Scientist: The target is the protein YcaC from Pseudomonadota: MTKPYVRLDKNDAAVLLVDHQAGLLSLVRDIEPDKFKNNVLALGDLAKYFNLPTILTTSFETGPNGPLVPELKAQFPDAPYIARPGNINAWDNEDFVKAVKATGKKTVNYCRCGNRSLRGIPGAFSH

The starting antibody Fv, numbered sequentially along each chain, is: VH: EVQLQQSGAELVKAGASVKLSCPASGLTDNDYNMHWVKQRPEQGLEWIGRIFLANGDTKFDPKFQGKATITADTSSNTAYLQLSSLTSEDTAVYYCARSDYTKLDYWGQGTTLTVSS VL: DIQMTQSSSSFSVSLGDRVTITCKATEDIGNQLAWYQQKPGSAPRLLISGASILQTGVPSRFSGSGSGKDYTLSITSLQTEDVATYYCQQTLNGLGTFGGGTKLEIK

Predicted starting complex, target first:
Amino acid sequence: MTKPYVRLDKNDAAVLLVDHQAGLLSLVRDIEPDKFKNNVLALGDLAKYFNLPTILTTSFETGPNGPLVPELKAQFPDAPYIARPGNINAWDNEDFVKAVKATGKKTVNYCRCGNRSLRGIPGAFSH
Amino acid sequence: EVQLQQSGAELVKAGASVKLSCPASGLTDNDYNMHWVKQRPEQGLEWIGRIFLANGDTKFDPKFQGKATITADTSSNTAYLQLSSLTSEDTAVYYCARSDYTKLDYWGQGTTLTVSS
Amino acid sequence: DIQMTQSSSSFSVSLGDRVTITCKATEDIGNQLAWYQQKPGSAPRLLISGASILQTGVPSRFSGSGSGKDYTLSITSLQTEDVATYYCQQTLNGLGTFGGGTKLEIK
Repeated sequence: MTKPYVRLDKNDAAVLLVDHQAGLLSLVRDIEPDKFKNNVLALGDLAKYFNLPTILTTSFETGPNGPLVPELKAQFPDAPYIARPGNINAWDNEDFVKAVKATGKKTVNYCRCGNRSLRGIPGAFSH
Repeated sequence: EVQLQQSGAELVKAGASVKLSCPASGLTDNDYNMHWVKQRPEQGLEWIGRIFLANGDTKFDPKFQGKATITADTSSNTAYLQLSSLTSEDTAVYYCARSDYTKLDYWGQGTTLTVSS
Repeated sequence: DIQMTQSSSSFSVSLGDRVTITCKATEDIGNQLAWYQQKPGSAPRLLISGASILQTGVPSRFSGSGSGKDYTLSITSLQTEDVATYYCQQTLNGLGTFGGGTKLEIK
């Protein structure tokens, strides 16, 4: 059985949901887009269950990438939300970096649209 | 473009309940929060709570648990604030305000509630 | 719960002054902070989001800064129309907590 991705780090971690936009989701080729979306929503439910700080970010949402998928907006209506003007790499956006730092968490569960793996970034934001 | 047209002033007796309305226009969907904010005469702003219109999910400041109920009608893009067991401390202006997550970018004009003994 | 403190409830100011209003959070809020202006008899108006992002239609003499727990709103060259009460609000955790407000009064 294929494991869905990496195990969610529920201890001293934040969850970063990156570029889960309607236009980008339609371009996911390695897995059916609906299955990928359902996996992300399941991750979001776990983040809520474990009360993990969660941050949403989008890239150029006024263009072809489109808006954040409405299911995530409904799942996290109060989460910090960073609409990036065009930074492909979210870490190049100072507002995103500051929001992640403010979680106070040493580890992050980085979940980018189209990426089948969670990625911990330990120590990157310890200071 | 976005407009929040709050219901008119209310004069209500102590002990009664009141329901204030905040119909919104200029919005294309229900994927937003509507917040309620209290301001007593010559006092600061107090956040009461919010509702996410699409699913009815609510959050409240603990001070307003049991006092305030927030509901919505998605077909009319209208949020409601109900206040129960009114006292003179409830005499205030009540604002509704929309957010696309947390910042309150559009505000209604306010509804003045006067609670009489 | 996150509390927001504006240490001065009022300032006496003169036209043309540079005015700085402070806001302190009980926890690091990661620049998830908004500033509002309220004139007598009117609803509040959003000035700044994300601690430093000036909203459309707000004069450039307004600016926001800060990080962590400590934030400021600055007004350069104060104008008559800037006489108002200013509120900060934390926007981190969905509870919408406001500071107590700072009223500007002309000397």

Colleague: The structures and binding effects we discuss are a model's computed estimates, and none has been measured.

Scientist: What does VH Asp31Asn, in CDR-H1, do?

Colleague: It is predicted to boost binding, and becomes the current lead. Asn keeps the backbone hydrogen bond to target Lys73 but loses Asp's packing against it, so the contacts don't explain the gain.

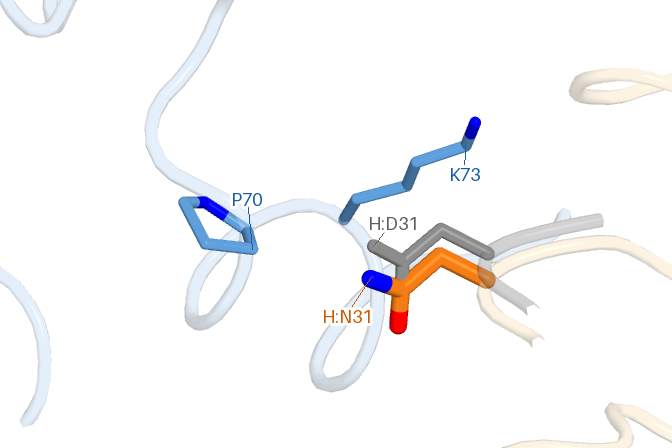
VH Asp31Asn beside target Pro70 and Lys73, with the old side chain gray, the new one orange and target residues blue. Here and below, any dashes link polar atoms that lie close in one sampled model; the text counts only contacts that most of the models share.

Scientist: How about VH Tyr101Arg in CDR-H3, with VL Gly30Tyr in CDR-L1 and VL Gly94Lys in CDR-L3?

Colleague: The calculation strongly disfavors that variant. VH Tyr101 rested against target Leu56, Lys73 and Tyr81, while both glycines only grazed the target. Now the model cannot place the antibody reliably, and no single substitution can be blamed.

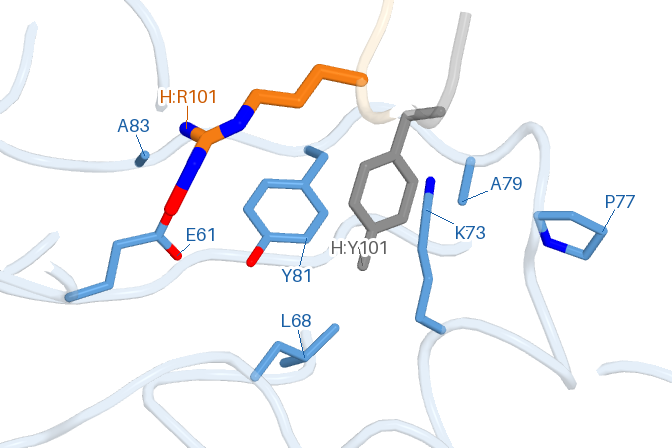
VH Tyr101Arg, with target residues including Lys73, Pro77, Ala79 and Tyr81.

Scientist: And VH Tyr101Arg and VL Gly30Tyr with VL Leu92Phe, in CDR-L3?

Colleague: This trio is predicted to strengthen binding, and all three carry forward. The pose shifts, and VH Arg101 hydrogen-bonds to the backbone of target Pro77 and Ala79 while lying against Tyr81. VL Tyr30 covers target Ile82, Asp95, Lys98 and Ala99. Where Leu hardly reached the target, VL Phe92 meets Pro80 and Ile82 and pairs its backbone with Tyr81's, though VH Asn31 and Asn33 lose hydrogen bonds. The rings plausibly bury more nonpolar surface, but the credit is shared. The previous variant may have suffered from VL Lys94, from lacking Phe92, or both.

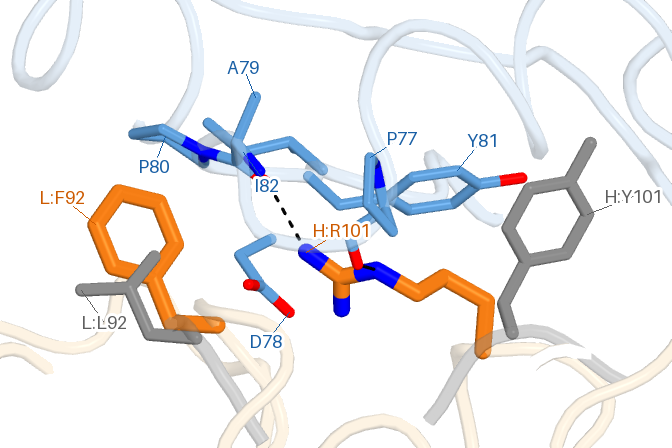
VH Tyr101Arg and VL Leu92Phe along target Pro77 to Ile82, with the old binder laid onto the new pose.

Scientist: What happens with VL Asp28Glu, in CDR-L1?

Colleague: Predicted binding is about the same, so Asp stays. Either acid forms a salt bridge with target Lys98. The longer Glu also approaches target Asp95, whose like charge may offset any benefit of extra reach.

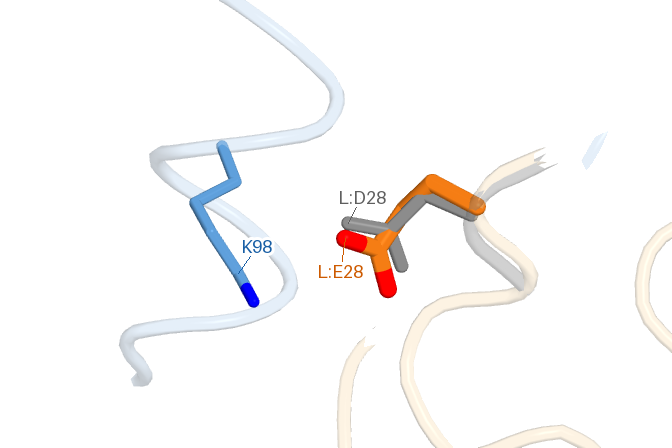
VL Asp28Glu beside target Lys98.

Scientist: Suppose we combine VH Asn31Asp, VH Arg101Tyr and VL Tyr30Phe.

Colleague: That is predicted to diminish binding sharply. VH position 31 touches target Pro70 either way. VH Tyr101 packs broadly and hydrogen-bonds to the backbone of target Phe76, but Arg's bonds to Pro77 and Ala79 are gone. VL Phe30 lacks Tyr's contact with target Ile82, and VL Asp28 loses its salt bridge. Any of these could contribute, and the current lead stands.

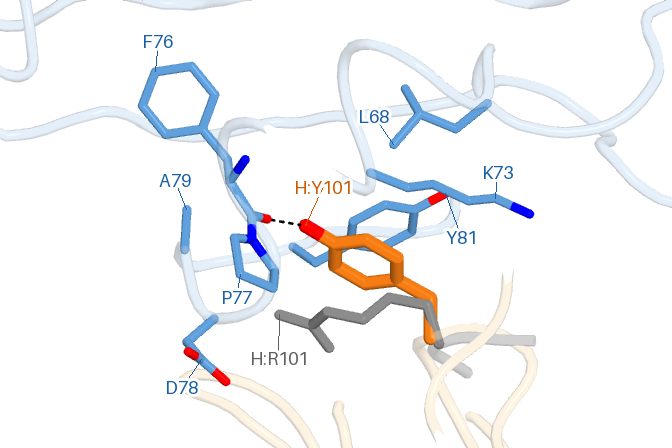
VH Arg101Tyr, with target residues including Lys73, Phe76, Pro77, Ala79 and Tyr81.

Scientist: What about VL Asp28Tyr?

Colleague: Binding is predicted to weaken greatly, with no dependable pose. Tyr cannot replace the salt bridge to target Lys98. Since Glu is tolerated, I infer that this position suits a negative charge, though the ring's bulk may also matter.

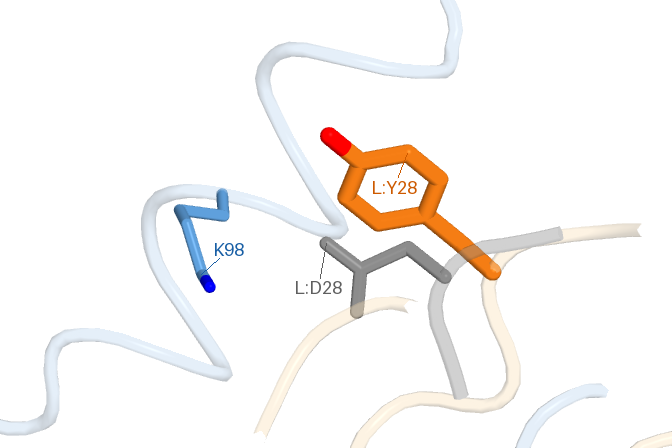
VL Asp28Tyr near target Lys98, with the variant laid onto the earlier pose.

Scientist: How does VH Asn31Ile fare?

Colleague: It is heavily disfavored by the calculation. Asn sat against target Pro70, whereas Ile meets target Tyr49 in a different pose. A branched, nonpolar side chain probably fits the original spot poorly, so Asn remains.

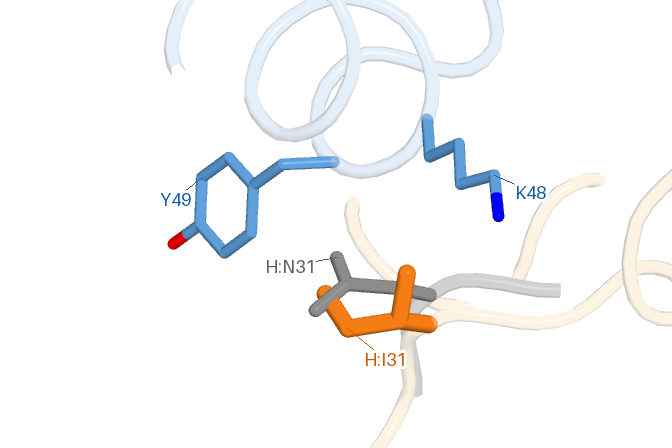
VH Asn31Ile near target Lys48 and Tyr49, with the old binder laid onto the new pose.

Scientist: And VL Gln32Ile, in CDR-L1?

Colleague: This is predicted to weaken binding severely, and the model settles on no clear arrangement. Gln lay against target Tyr81 and Ile82 and hydrogen-bonded to the backbone of Ala83. Ile has no polar tip, which may leave that part of the target's strand without a partner.

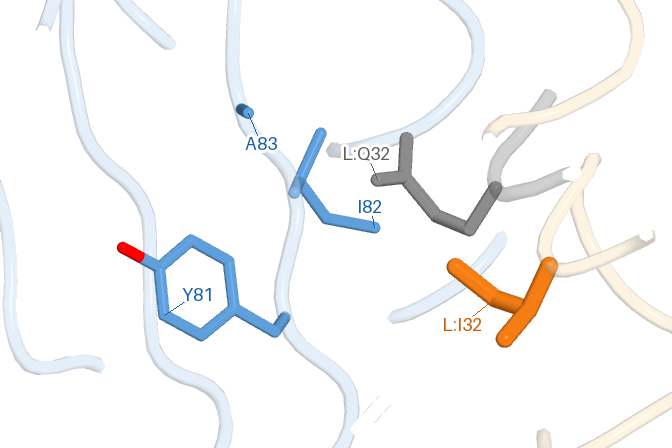
VL Gln32Ile beside target Tyr81, Ile82 and Ala83.

Scientist: What does VH Arg101Gly do?

Colleague: The calculation disfavors it by a wide margin, and the antibody's placement becomes uncertain. Gly removes the side chain that reached the backbone of target Pro77 and Ala79 and rested on Tyr81, and it may loosen CDR-H3 too. As a lone substitution, it supports keeping Arg.

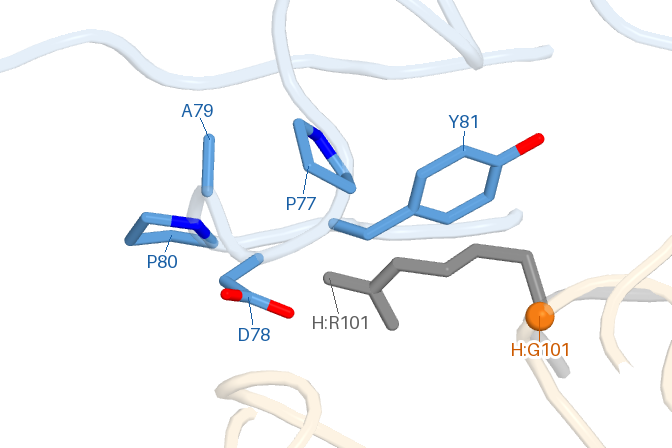
VH Arg101Gly near target Pro77 to Tyr81, with the variant laid onto the earlier pose.

Scientist: What about VH Asn33Ser, in CDR-H1?

Colleague: It is favored by the calculation and joins the current lead. Neither Asn nor Ser touches the target consistently here, so the effect looks indirect. Nearby VH Asn31 gains hydrogen bonds to target Lys73 and the backbone of Leu68, perhaps because the smaller Ser lets the loop settle. In exchange, VH Arg50 and Arg101 lose contacts with target Pro77, and VL Tyr30 leaves Ile82.

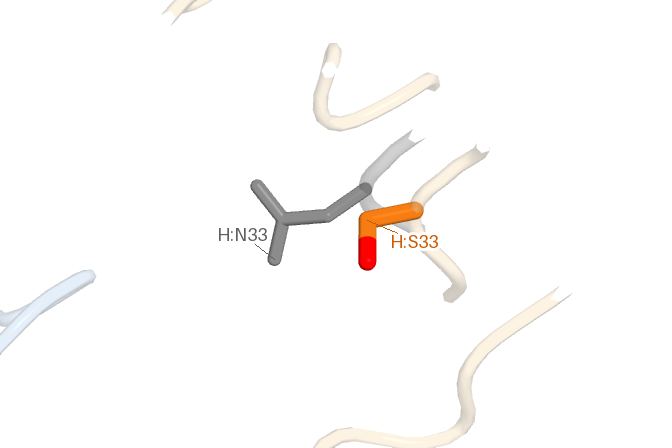
VH Asn33Ser, with no target residue close enough to be drawn.

Scientist: And VH Lys103Ile, in CDR-H3?

Colleague: A large drop in binding is predicted, so Lys stays. Lys only brushed target Thr62, and Ile makes no lasting contact. Yet VH Asn31 loses two hydrogen bonds, and VH Asp57 comes near the like charge of target Asp78. Despite some new contacts elsewhere, the substitution may disturb how the loops sit.

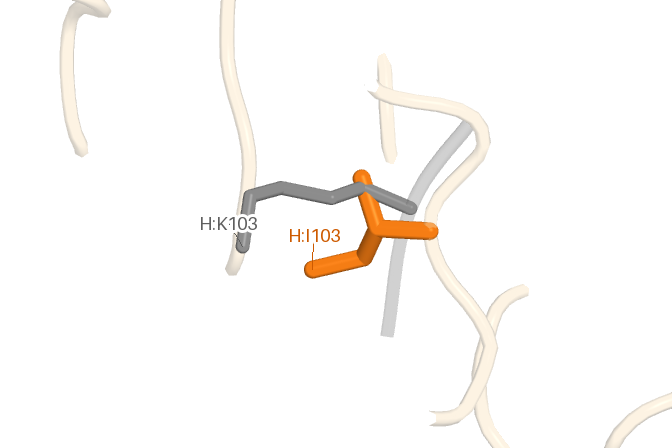
VH Lys103Ile, with the old binder laid onto the new pose and no target residue close enough to be drawn.

Scientist: How about VH Arg50Glu and VH Asp57Phe, both in CDR-H2, together with VH Arg101Met?

Colleague: Together they are predicted to diminish binding greatly, and none is kept. The pose changes, with Phe57 on target Ile88 and Met101 on Ile88 and Arg112. Arg50's salt bridge to target Asp78 is gone, as are Arg101's contacts with Ala79 and Tyr81. Glu would be expected to repel Asp78, but its share of the loss can't be separated.

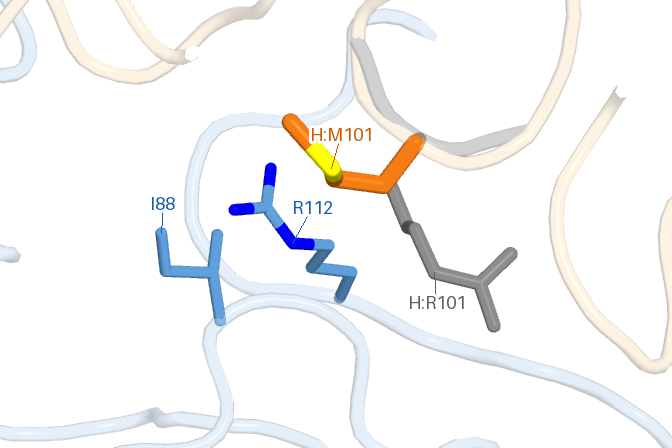
VH Arg101Met near target Ile88 and Arg112, with the old binder laid onto the new pose.

Scientist: What does VH Lys59Phe, in CDR-H2, do?

Colleague: It is strongly disfavored by the calculation, which yields no trustworthy pose. Lys lay against target Asp78 and formed a salt bridge with it. A neutral ring cannot pair with that charge, which likely explains the loss.

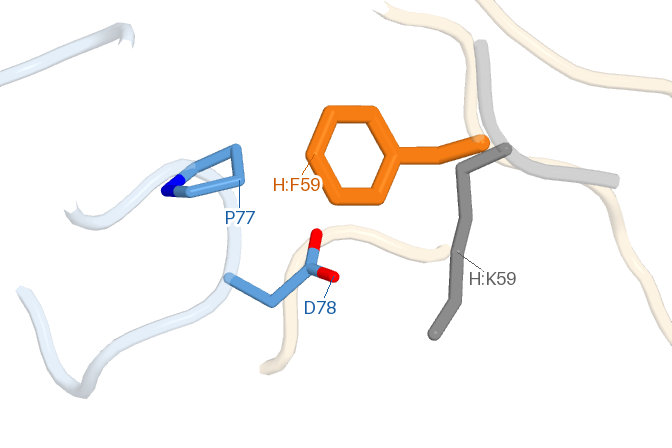
VH Lys59Phe near target Pro77 and Asp78, with the variant laid onto the earlier pose.

Scientist: And VH Asp57Asn?

Colleague: The calculation is essentially indifferent, and Asp is retained. Asp skims target Pro77 and Asn skims Ala74, so the charge seems to matter little at this fringe.

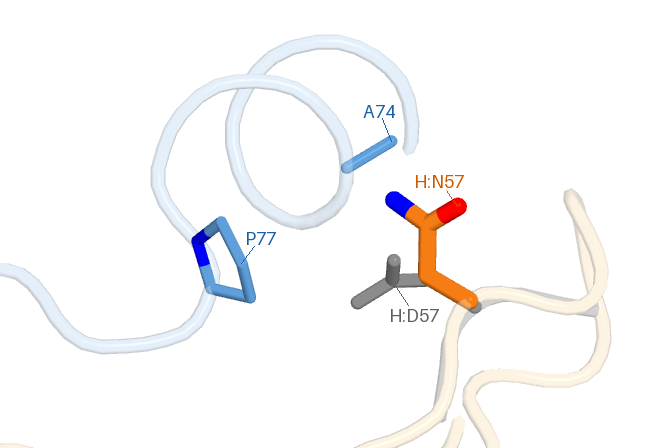
VH Asp57Asn near target Ala74 and Pro77.

Scientist: What about VL Asn93Arg, in CDR-L3?

Colleague: That is predicted to boost binding, and it enters the current lead. Asn lightly touched target Asp78 and Ala79. Arg does the same and also brushes Pro80, while VL Tyr30 regains target Ile82. Positive charge near Asp78 may help, although no salt bridge from Arg93 appears.

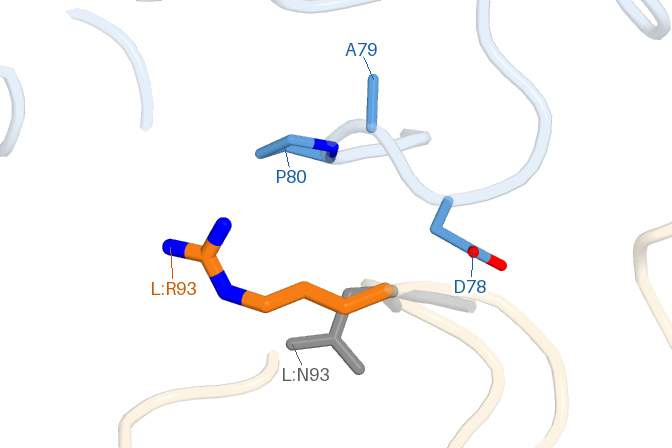
VL Asn93Arg beside target Asp78, Ala79 and Pro80.

Scientist: And VH Ala54Pro, in CDR-H2?

Colleague: Predicted binding hardly changes, so Ala stays. Both residues make only glancing contact with target Pro70. VH Asn31 loses its backbone hydrogen bond to target Lys73, with no evident net cost.

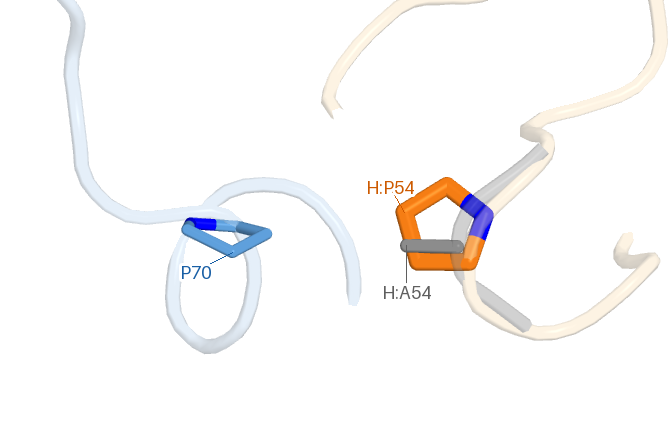
VH Ala54Pro near target Pro70.

Scientist: Which design comes out best overall?

Colleague: The one carrying VH Asp31Asn, Asn33Ser and Tyr101Arg with VL Gly30Tyr, Leu92Phe and Asn93Arg. It is predicted to bind far better than the start, with a confidently modelled interface.

Its sequence is: VH: EVQLQQSGAELVKAGASVKLSCPASGLTDNNYSMHWVKQRPEQGLEWIGRIFLANGDTKFDPKFQGKATITADTSSNTAYLQLSSLTSEDTAVYYCARSDRTKLDYWGQGTTLTVSS VL: DIQMTQSSSSFSVSLGDRVTITCKATEDIYNQLAWYQQKPGSAPRLLISGASILQTGVPSRFSGSGSGKDYTLSITSLQTEDVATYYCQQTFRGLGTFGGGTKLEIK

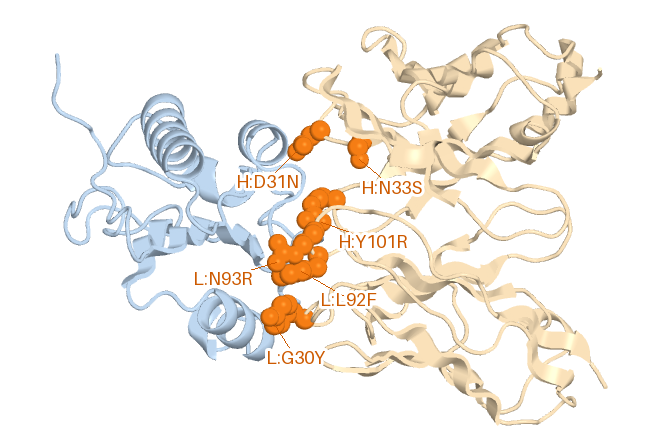
The whole final complex, with the target pale blue, the binder pale orange and side chains that differ from the start as orange spheres.

Scientist: So what does this target want from a binder?

Colleague: The predictions favor positive charge around target Asp78, from salt bridges with VH Arg50 and Lys59 and perhaps from VL Arg93 nearby. They favor hydrogen-bonding side chains that reach the target's backbone: VH Asn31 at Leu68, VH Arg101 at Ala79 and VL Gln32 at Ala83. Aromatic rings supply much of the packing, with VH Phe52 on target Pro70, Lys73 and Ala74, VL Phe92 on Pro80 and Ile82, and VL Tyr30 between Ile82 and the helix bearing Lys98. A small Ser at VH 33, Lys at VH 103 and an acid at VL 28 are also preferred, though none makes a firm contact in the final model.

The calculation argues against swapping polar or charged residues for nonpolar or aromatic ones at VH 31, 59 and 103 or VL 28 and 32, and against removing the side chain at VH 101. At the fringe, VH 54 and 57 tolerate the modest substitutions tried, without a predicted gain.